# Designing an antibody Fv against a bacterial nucleotidyltransferase substrate binding protein-like protein

Target, a nucleotidyltransferase substrate binding protein-like protein: MNNPMRWKQRFENFTNAYQKLIMVVEYKNLKSDEIAKMALIQAFEFTFELVWKTLKDYMEEEGFEVNSPKAVLRQAYQANYISNGDVWMEALKKRNNTVHNYDASLMEETVNFIIDDFYPALKEWYLAFSERR

Starting Fv, with heavy (HC) and light (LC) chains each numbered sequentially: VH: DVQLQESGPSLVKPSQTLSLTCSVTGDSIDYGYWSWIRKFPGNRLEYMGFVLGEIIISYNPSLKSRISITRDTSKNQYYLDLNSVTTEDTATYYCANNNGHYWGQGTLVTVSA VL: DIVLTQSPATLSVTPGNSVSLSCRASQSVSNMLHWYQQKSHESPRLLIKYHSTRHSGIPSRFSGSGSGTDFTLSINSVETEDFGMYFCQQDKRLIATFGGGTKLEIK

In silico complex, binder last:
Amino acid sequence: MNNPMRWKQRFENFTNAYQKLIMVVEYKNLKSDEIAKMALIQAFEFTFELVWKTLKDYMEEEGFEVNSPKAVLRQAYQANYISNGDVWMEALKKRNNTVHNYDASLMEETVNFIIDDFYPALKEWYLAFSERR
Amino acid sequence: DVQLQESGPSLVKPSQTLSLTCSVTGDSIDYGYWSWIRKFPGNRLEYMGFVLGEIIISYNPSLKSRISITRDTSKNQYYLDLNSVTTEDTATYYCANNNGHYWGQGTLVTVSA
Amino acid sequence: DIVLTQSPATLSVTPGNSVSLSCRASQSVSNMLHWYQQKSHESPRLLIKYHSTRHSGIPSRFSGSGSGTDFTLSINSVETEDFGMYFCQQDKRLIATFGGGTKLEIK
């Protein structure tokens, strides 16, 4: 059975996760609250996963064949579905590192990256894809 | 294409509540940012607030005690209520999506006795 | 609040000449700076998003540059249809803010 609306269902799931990321990013005590920082990293991991899978589904409906997060992000950049390719590749790197590392200094770097770079790029993507839907 | 259209009264008395409706066609308000923005005499723009999905509602702090933004997804409409208005609330009110990718036509609301 | 300061307030130009409009932010907005045009009796129109990306349908004579706190909108070879108000907007935080605007008028 062909499901041509798979990316739209995944985008709906992303929208729910995106709202939770916003709540944590805008939490006034984020930079002094270690529990909030952990929540931010979890929200980052979940939203990143949903974005690249949404892009994969979208591009497969457009006829592309992409099978890894890196391949999806490179193809999405070439097709102008994302901008700031360096930010998205750094997000992939940070996502891989958070799975395997619990170092406090790496955590702080990741928190700053999410707030200053990833979240703006994610908002840009969300606005673009909410209009495509 | 997405279209947004404001509707509501053009004249409101001081101390009353200003209530506006934004009717949206061509896209669902379930997704994206749905905003109210006003333009004062003298060309100053003020972002009043927005709704995003079911959870996120954000208001300009200068309006926080007086403003309410709500939505009705079954009608594909969202609403502005601004309580306790004064003549300083006289402005052209716009609804807009995704921080101004599309704008309504705007409606002038005059607050006067 | 992030304050955006636009300069000049009014810019008079002869059609065919090029102009630059400035927007300065009180703190970094990264690339989250957008430019709008508003002609008399019309709603604002998005020109440039994310400091340098032209919105769909916007002529190539419009371009944006800058980052962080200093941003510029450039109009190469101004046409008569370009006269009106220009606003910058940042949306790095939840509540966006607008600059005070630059009026582009015929010399």
């Amino acid at each position: 059975m062909n499901n041509p609306m798979r990316w739209k269902q995944r985008f709906e799931n992303f929208t729910n996760a995106y709202q939770k990321l916003i709540m944590v990013v805008e939490y006034k005590n984020l930079k002094s609250d270690e529990i909030a920082k952990m929540a931010l990293i979890q929200a980052f991991e979940f939203t990143f996963e949903l974005v690249w899978k949404t892009l994969k589904d979208y591009m497969e409906e457009e006829g592309f064949e992409v099978n890894s997060p890196k391949a999806v992000l490179r193809q999405a950049y070439q097709a102008n579905y994302i901008s700031n390719g360096d930010v998205w590749m750094e997000a992939l790197k940070k996502r891989n590192n958070t799975v395997h590392n619990y170092d406090a200094s790496l955590m702080e770097e990741t928190v700053n990256f999410i707030i200053d770079d990833f979240y703006p790029a994610l908002k840009e993507w969300y606005l673009a894809f909410s209009e495509r839907r | 294409d997405v279209q947004l259209q404001e509707s509501g009264p053009s004249l409101v008395k001081p101390s009353q509540t200003l209530s506006l409706t934004c009717s949206v066609t061509g896209d669902s308000i379930d997704y994206g940012y749905w905003s109210w923005i006003r333009k004062f005499p003298g060309n100053r723009l003020e972002y009043m607030g927005f709704v995003l999905g079911e959870i996120i509602i954000s208001y300009n702090p200068s309006l926080k005690s007086r403003i309410s933004i709500t939505r009705d997804t079954s009608k594909n409409q969202y609403y502005l209520d601004l309580n306790s208005v004064t003549t300083e609330d006289t402005a052209t009110y716009y609804c807009a999506n995704n921080n101004g990718h599309y704008w309504g036509q705007g409606t002038l609301v005059t607050v006067s006795a | 609040d992030i304050v955006l300061t636009q300069s000049p307030a009014t810019l008079s130009v002869t059609p065919g000449n090029s102009v630059s409009l400035s927007c300065r932010a009180s703190q970094s907005v990264s690339n989250m700076l957008h430019w709008y045009q508003q002609k008399s009796h019309e709603s604002p129109r998005l020109l440039i998003k994310y400091h340098s990306t032209r919105h769909s349908g916007i002529p190539s004579r419009f371009s944006g540059s800058g980052s962080g706190t200093d941003f510029t909108l450039s109009i190469n070879s101004v046409e008569t249809e370009d006269f009106g108000m220009y606003f910058c907007q940042q949306d790095k935080r939840l509540i966006a803010t607008f600059g005070g605007g630059t009026k582009l008028e015929i010399k």

All structures and binding outcomes here were predicted by computation, not measured.

## CDR-H2 and target Gln19

With HC G53K, predicted affinity stayed about level. HC Gly53 had only grazed target Gln19, whereas lysine packed against target Thr15 and Gln19 and formed a salt bridge with Glu12. HC Tyr31 also picked up target Ser130. Exposed salt bridges often gain little over contact with water, which may explain why the starting design remained the current lead.

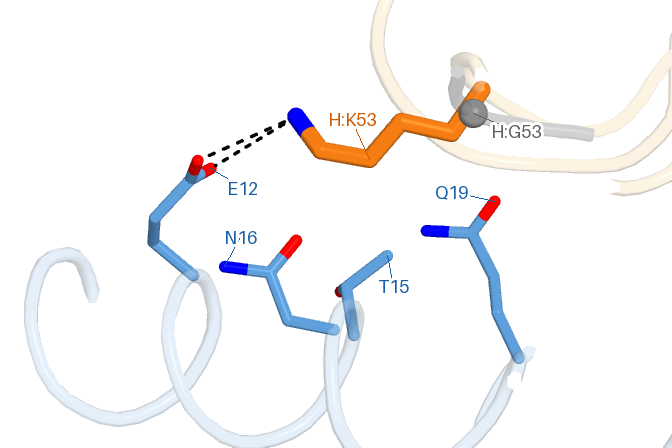
HC G53K beside target Glu12, Thr15, Asn16 and Gln19, with the old side chain in grey, the new one in orange and target residues in blue. Dashes in these pictures mark polar contacts in a single prediction; the text counts only contacts that most of the models share.

Under the HC G53A variant, the modelled interaction was essentially unaffected. Alanine merely brushed target Thr15 and Gln19. A backbone hydrogen bond to Gln19 was lost at HC Glu54 and gained at HC Ile56, and HC Ile55 met target Met23. The loop seemed to trade equivalent contacts, and the swap was not kept.

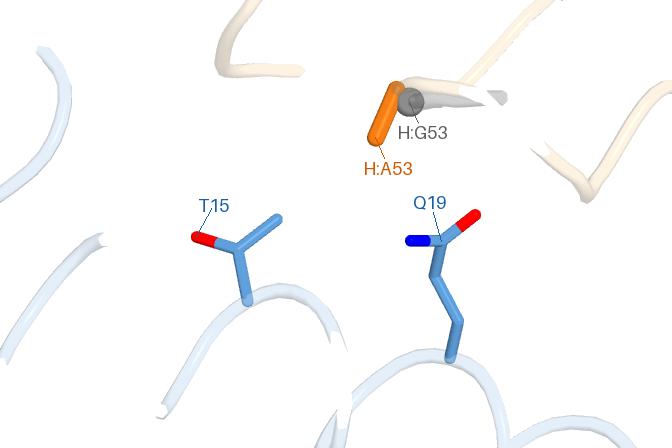
HC G53A near target Thr15 and Gln19.

## CDR-H1 and target Tyr126

Carrying HC G32I, the Fv was predicted to bind far less readily. In the current lead, HC Gly32 hydrogen-bonded through its backbone to target Tyr126. The variant had no reliable docked structure, so the cause was uncertain, though a branched side chain might have disturbed the local backbone.

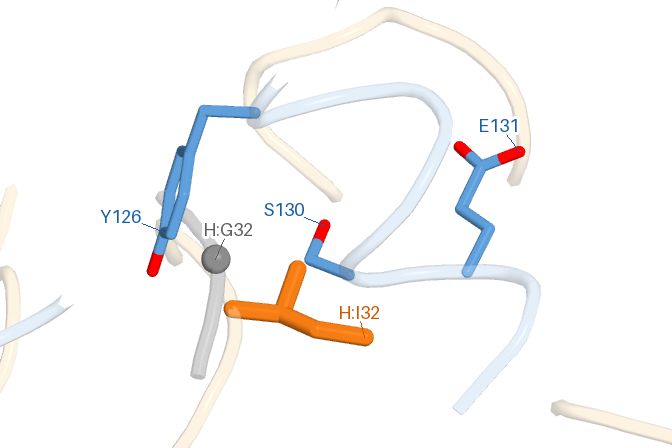
HC G32I laid onto the earlier design's pose, near target Tyr126, Ser130 and Glu131.

For HC G32E, computed affinity fell sharply. Again, no convincing complex emerged. Besides removing glycine's flexibility, the swap would have put a negative charge near target Glu131, a plausible source of repulsion.

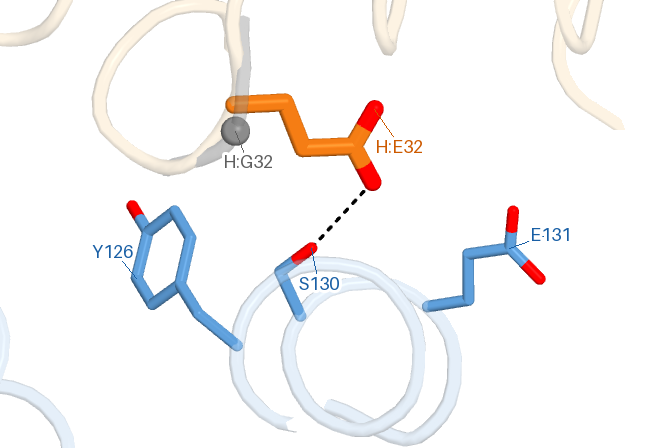
HC G32E with target Tyr126, Ser130 and Glu131.

With HC Y33R/G53S and LC K92R together, binding was predicted to be strongly disfavoured. HC Tyr33 had hydrogen-bonded to target Tyr18 and packed against Tyr18, Lys123, Tyr126 and Leu127. HC Gly53 had made little contact, and LC Lys92 had only skimmed target Asp116 and Tyr119. With three swaps and no dependable pose, the loss could not be assigned to any one.

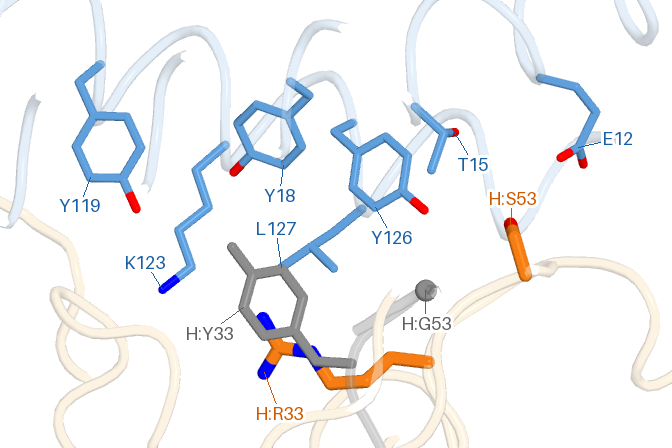
HC Y33R/G53S among target Glu12, Thr15, Tyr18, Lys123, Tyr126 and Leu127.

The design bearing HC D27E/G32R and LC L94F was expected to bind less readily. HC Arg32 preserved the backbone bond to target Tyr126 and packed against Glu131, so a side chain could fit here. However, HC Glu27 lost the aspartate's faint contact with target Ser130, and LC Phe94 hardly reached target Glu26, against which leucine had packed. That lost packing may have contributed, but it was not tested alone.

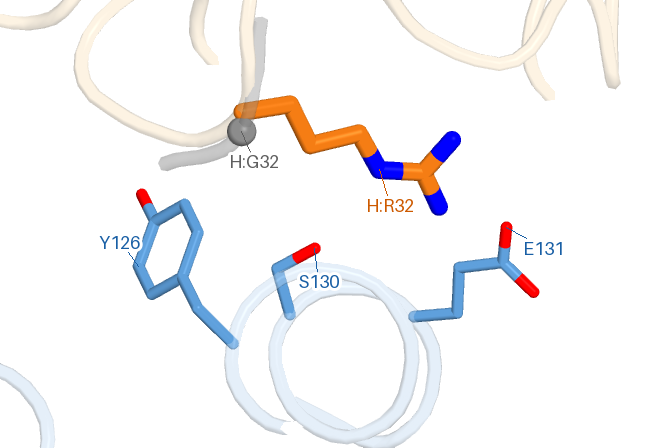
HC G32R alongside target Tyr126, Ser130 and Glu131.

## The light chain and target Lys123

Predicted affinity went down with LC D91E. LC Asp91 had held target Lys123 by both a salt bridge and a backbone hydrogen bond, while glutamate kept only the salt bridge. Since the charge was unchanged, the longer side chain probably spoiled the spacing that allowed both.

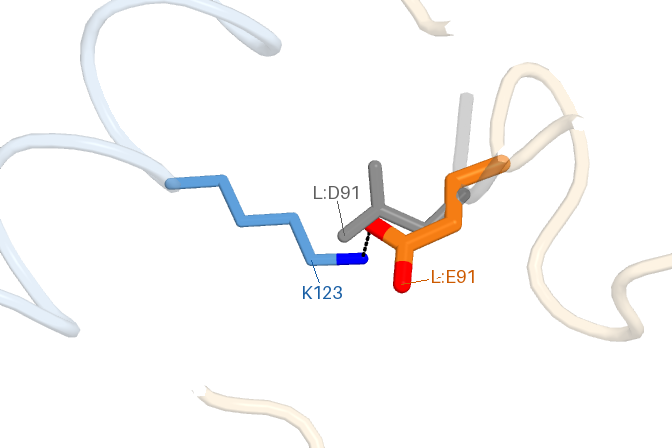
LC D91E and target Lys123.

Under the LC M32R variant, the modelled interaction was heavily disfavoured. LC Met32, in CDR-L1, had rested against target Pro120 and Lys123, and its replacement yielded no trustworthy pose. Methionine suits a proline ring and the hydrocarbon stem of lysine, whereas arginine probably brought an unwelcome positive charge close to Lys123.

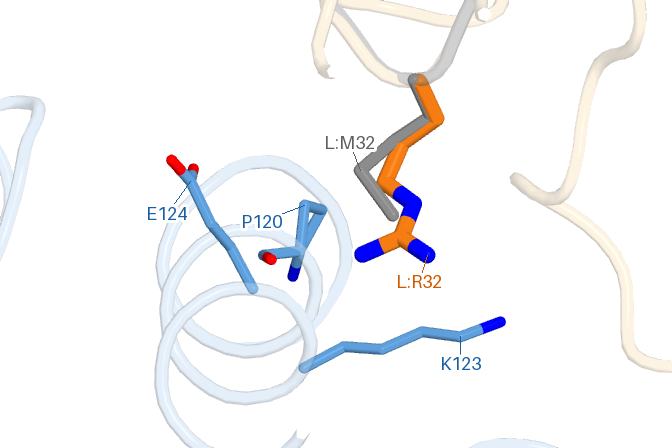
LC M32R laid onto the earlier design's pose, by target Pro120, Lys123 and Glu124.

## Across the heavy-chain loops

Given HC G32A, the Fv was predicted to bind much less readily. Adding just a methyl group where glycine had bonded to target Tyr126 left no credible complex. Bulk alone could not explain this, since arginine had docked. Perhaps losing glycine carried a conformational cost that only some side chains could partly repay.

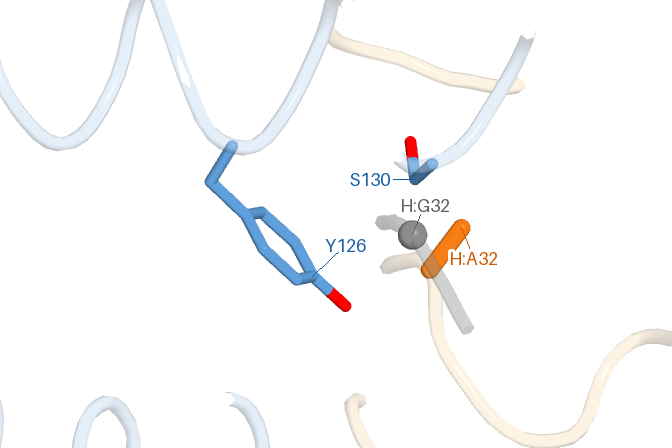
HC G32A laid onto the earlier design's pose, next to target Tyr126 and Ser130.

For HC Y31F/I55G/N98T, computed affinity was roughly flat. HC Phe31 retained tyrosine's packing on target Phe11, Glu12 and Arg133, though not Thr15, suggesting that the ring did most of the work. HC Glu54 and Gly55 lacked the earlier backbone bonds to target Gln19. In CDR-H3, Thr98 let go of target Leu127, but HC Asn99 took over that contact, perhaps cushioning the losses. The current lead stood.

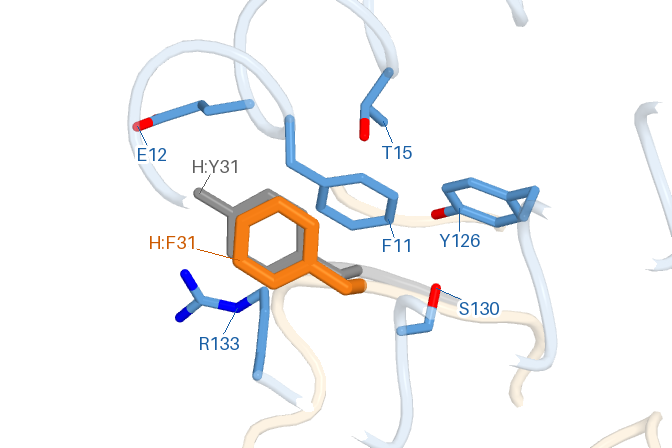
HC Y31F with target Phe11, Glu12, Thr15 and Arg133.

With HC I55V, the interaction was predicted to be about the same. The backbone bonds from HC positions 54 and 55 to target Gln19 disappeared, while valine packed against Gln19 and Met23. Packing apparently made up for the hydrogen bonds, and the swap was not carried forward.

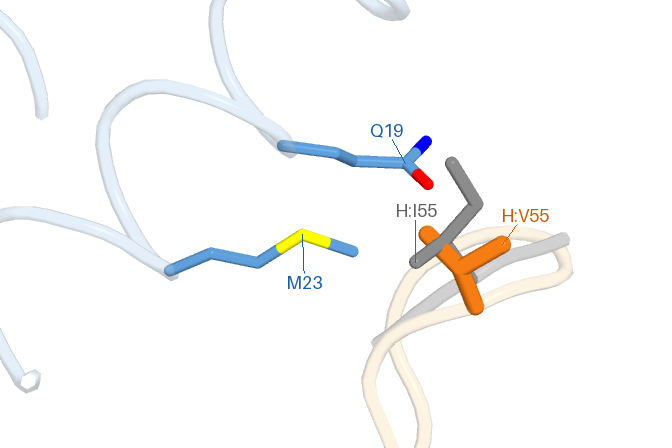
HC I55V beside target Gln19 and Met23.

Bearing HC G32K/I56L and LC R93K, the Fv was expected to bind much as before. HC Lys32 kept the bond to target Tyr126, packed on Ser130 and hydrogen-bonded to its backbone, and formed a salt bridge with Glu131. HC Leu56 still packed on target Gln19 and Ile22, adding a backbone bond to Gln19. Against this, LC Lys93 lost arginine's salt bridge with target Glu26, and HC Tyr33 stopped packing on target Lys123.

Gains and losses may have cancelled, leaving the current lead in place. Both replacements that docked at HC position 32 were long and positive, hinting that reaching target Glu131 compensated for losing glycine, although neither was tried alone.

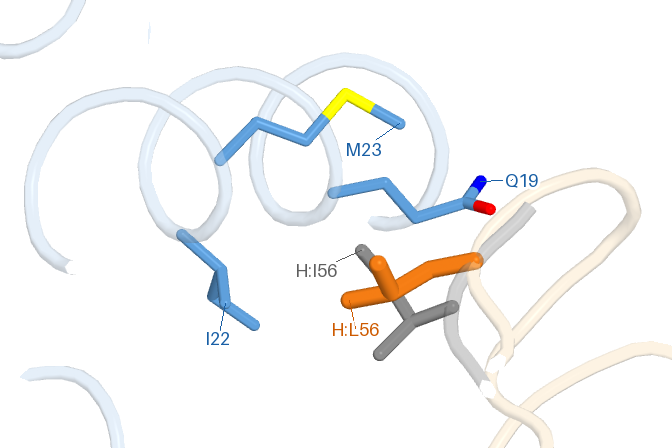
HC I56L with target Gln19, Ile22 and Met23.

## CDR-H1 and the light-chain loops

Predicted affinity rose with HC S28D, and this design became the current lead. Neither serine nor aspartate touched the target consistently, so the contacts did not explain the gain. Longer-range attraction to target Arg133 or a steadier CDR-H1 loop were possibilities only.

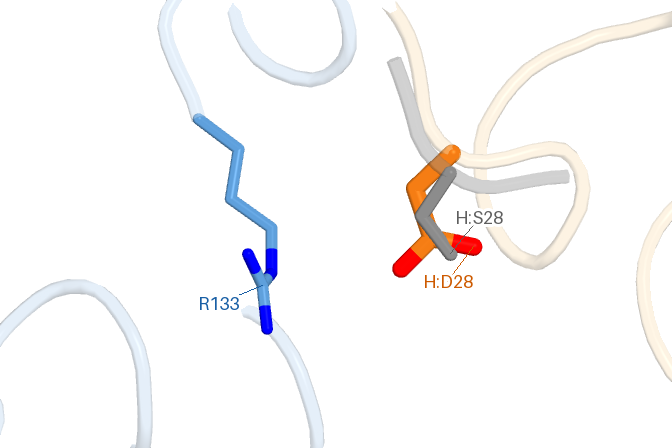
HC S28D and target Arg133.

Under HC Y31H/N99S with LC Y50D, added to the new lead, modelled binding was strongly disfavoured. HC Tyr31 had packed on target Phe11, Thr15 and Arg133, HC Asn99 had made no lasting contact, and LC Tyr50 had packed on target Glu124. No reliable pose was found. Histidine offered a smaller, more polar ring, and aspartate could have repelled Glu124, but these effects could not be separated.

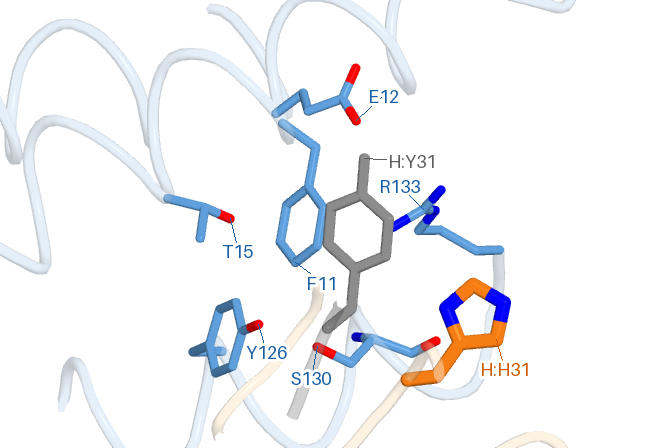
HC Y31H near target Phe11, Glu12, Thr15 and Arg133.

Carrying HC Y33K and LC N31S/K92R, the Fv was predicted to bind more readily, and it replaced the current lead. LC Arg92 went well beyond lysine's glancing contacts, making a salt bridge with target Asp116, a hydrogen bond to the backbone of Ile115 and a backbone bond to Lys123. Arginine's broad guanidinium group suits such multiple partners.

HC Lys33 gave up tyrosine's hydrogen bond and packing, only brushing target Leu127, and LC Ser31 lost slight contacts with target Asn84 and Glu124. LC Asp91 lost its salt bridge to target Lys123, HC Leu52 exchanged target Gln19 for Ile22, and HC Tyr31 gained target Glu12. LC Arg92 was a tempting explanation, but it had also appeared in the much poorer design containing HC Y33R, so the credit belonged to the combination.

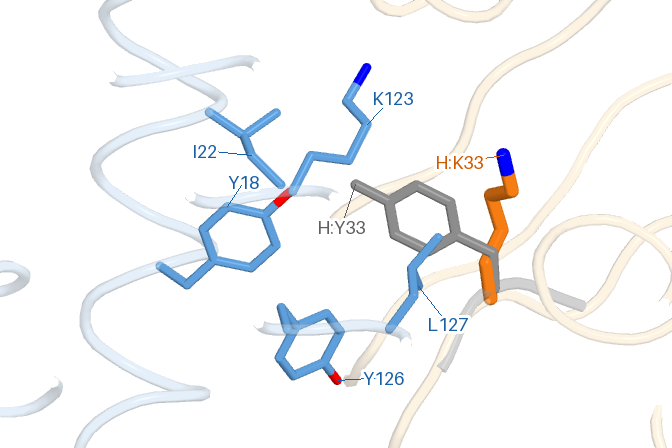
HC Y33K among target Tyr18, Ile22, Lys123, Tyr126 and Leu127.

## The interface as a whole

The best design combined HC S28D/Y33K with LC N31S/K92R. Its interface was confidently modelled, and its predicted binding was far better than at the start.

Final sequence: VH: DVQLQESGPSLVKPSQTLSLTCSVTGDDIDYGKWSWIRKFPGNRLEYMGFVLGEIIISYNPSLKSRISITRDTSKNQYYLDLNSVTTEDTATYYCANNNGHYWGQGTLVTVSA VL: DIVLTQSPATLSVTPGNSVSLSCRASQSVSSMLHWYQQKSHESPRLLIKYHSTRHSGIPSRFSGSGSGTDFTLSINSVETEDFGMYFCQQDRRLIATFGGGTKLEIK

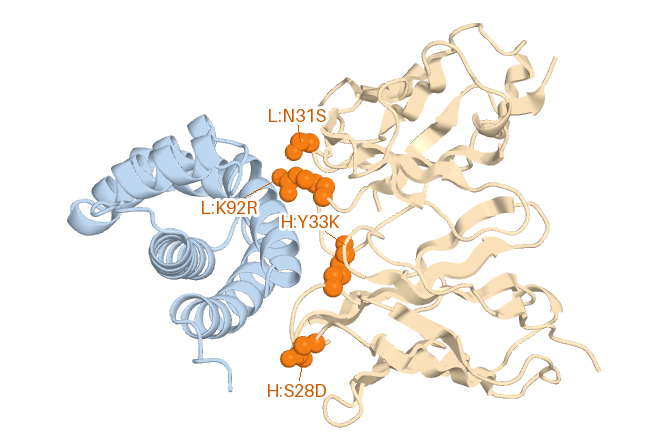
The final complex, with the target in pale blue, the binder in pale orange and side chains differing from the start as orange spheres.

On the heavy chain, the predictions favoured an aromatic ring at 31 against target Phe11 and Arg133, glycine at 32 bonding to Tyr126, and aspartate at 28. Aliphatic side chains at HC 52, 55 and 56 covered target Tyr18, Gln19, Ile22 and Met23, while polar HC Asn98 and His101 bonded to target Glu131. HC 53 and 55 tolerated variation, and HC Tyr33 was dispensable in at least one combination.

On the light chain, they favoured methionine at 32 against target Pro120 and Lys123, and the short aspartate at 91 for Lys123. The best design also set LC Tyr50 against target Glu124, LC Arg92 against Asp116, and LC Arg93 and Leu94 against Glu26, though none was tested in isolation.

The predictions argued against alanine, isoleucine or glutamate at HC 32, arginine at LC 32 and glutamate at LC 91. Long, positive residues could dock at HC 32, but no design carrying one was predicted to bind better than the lead it came from.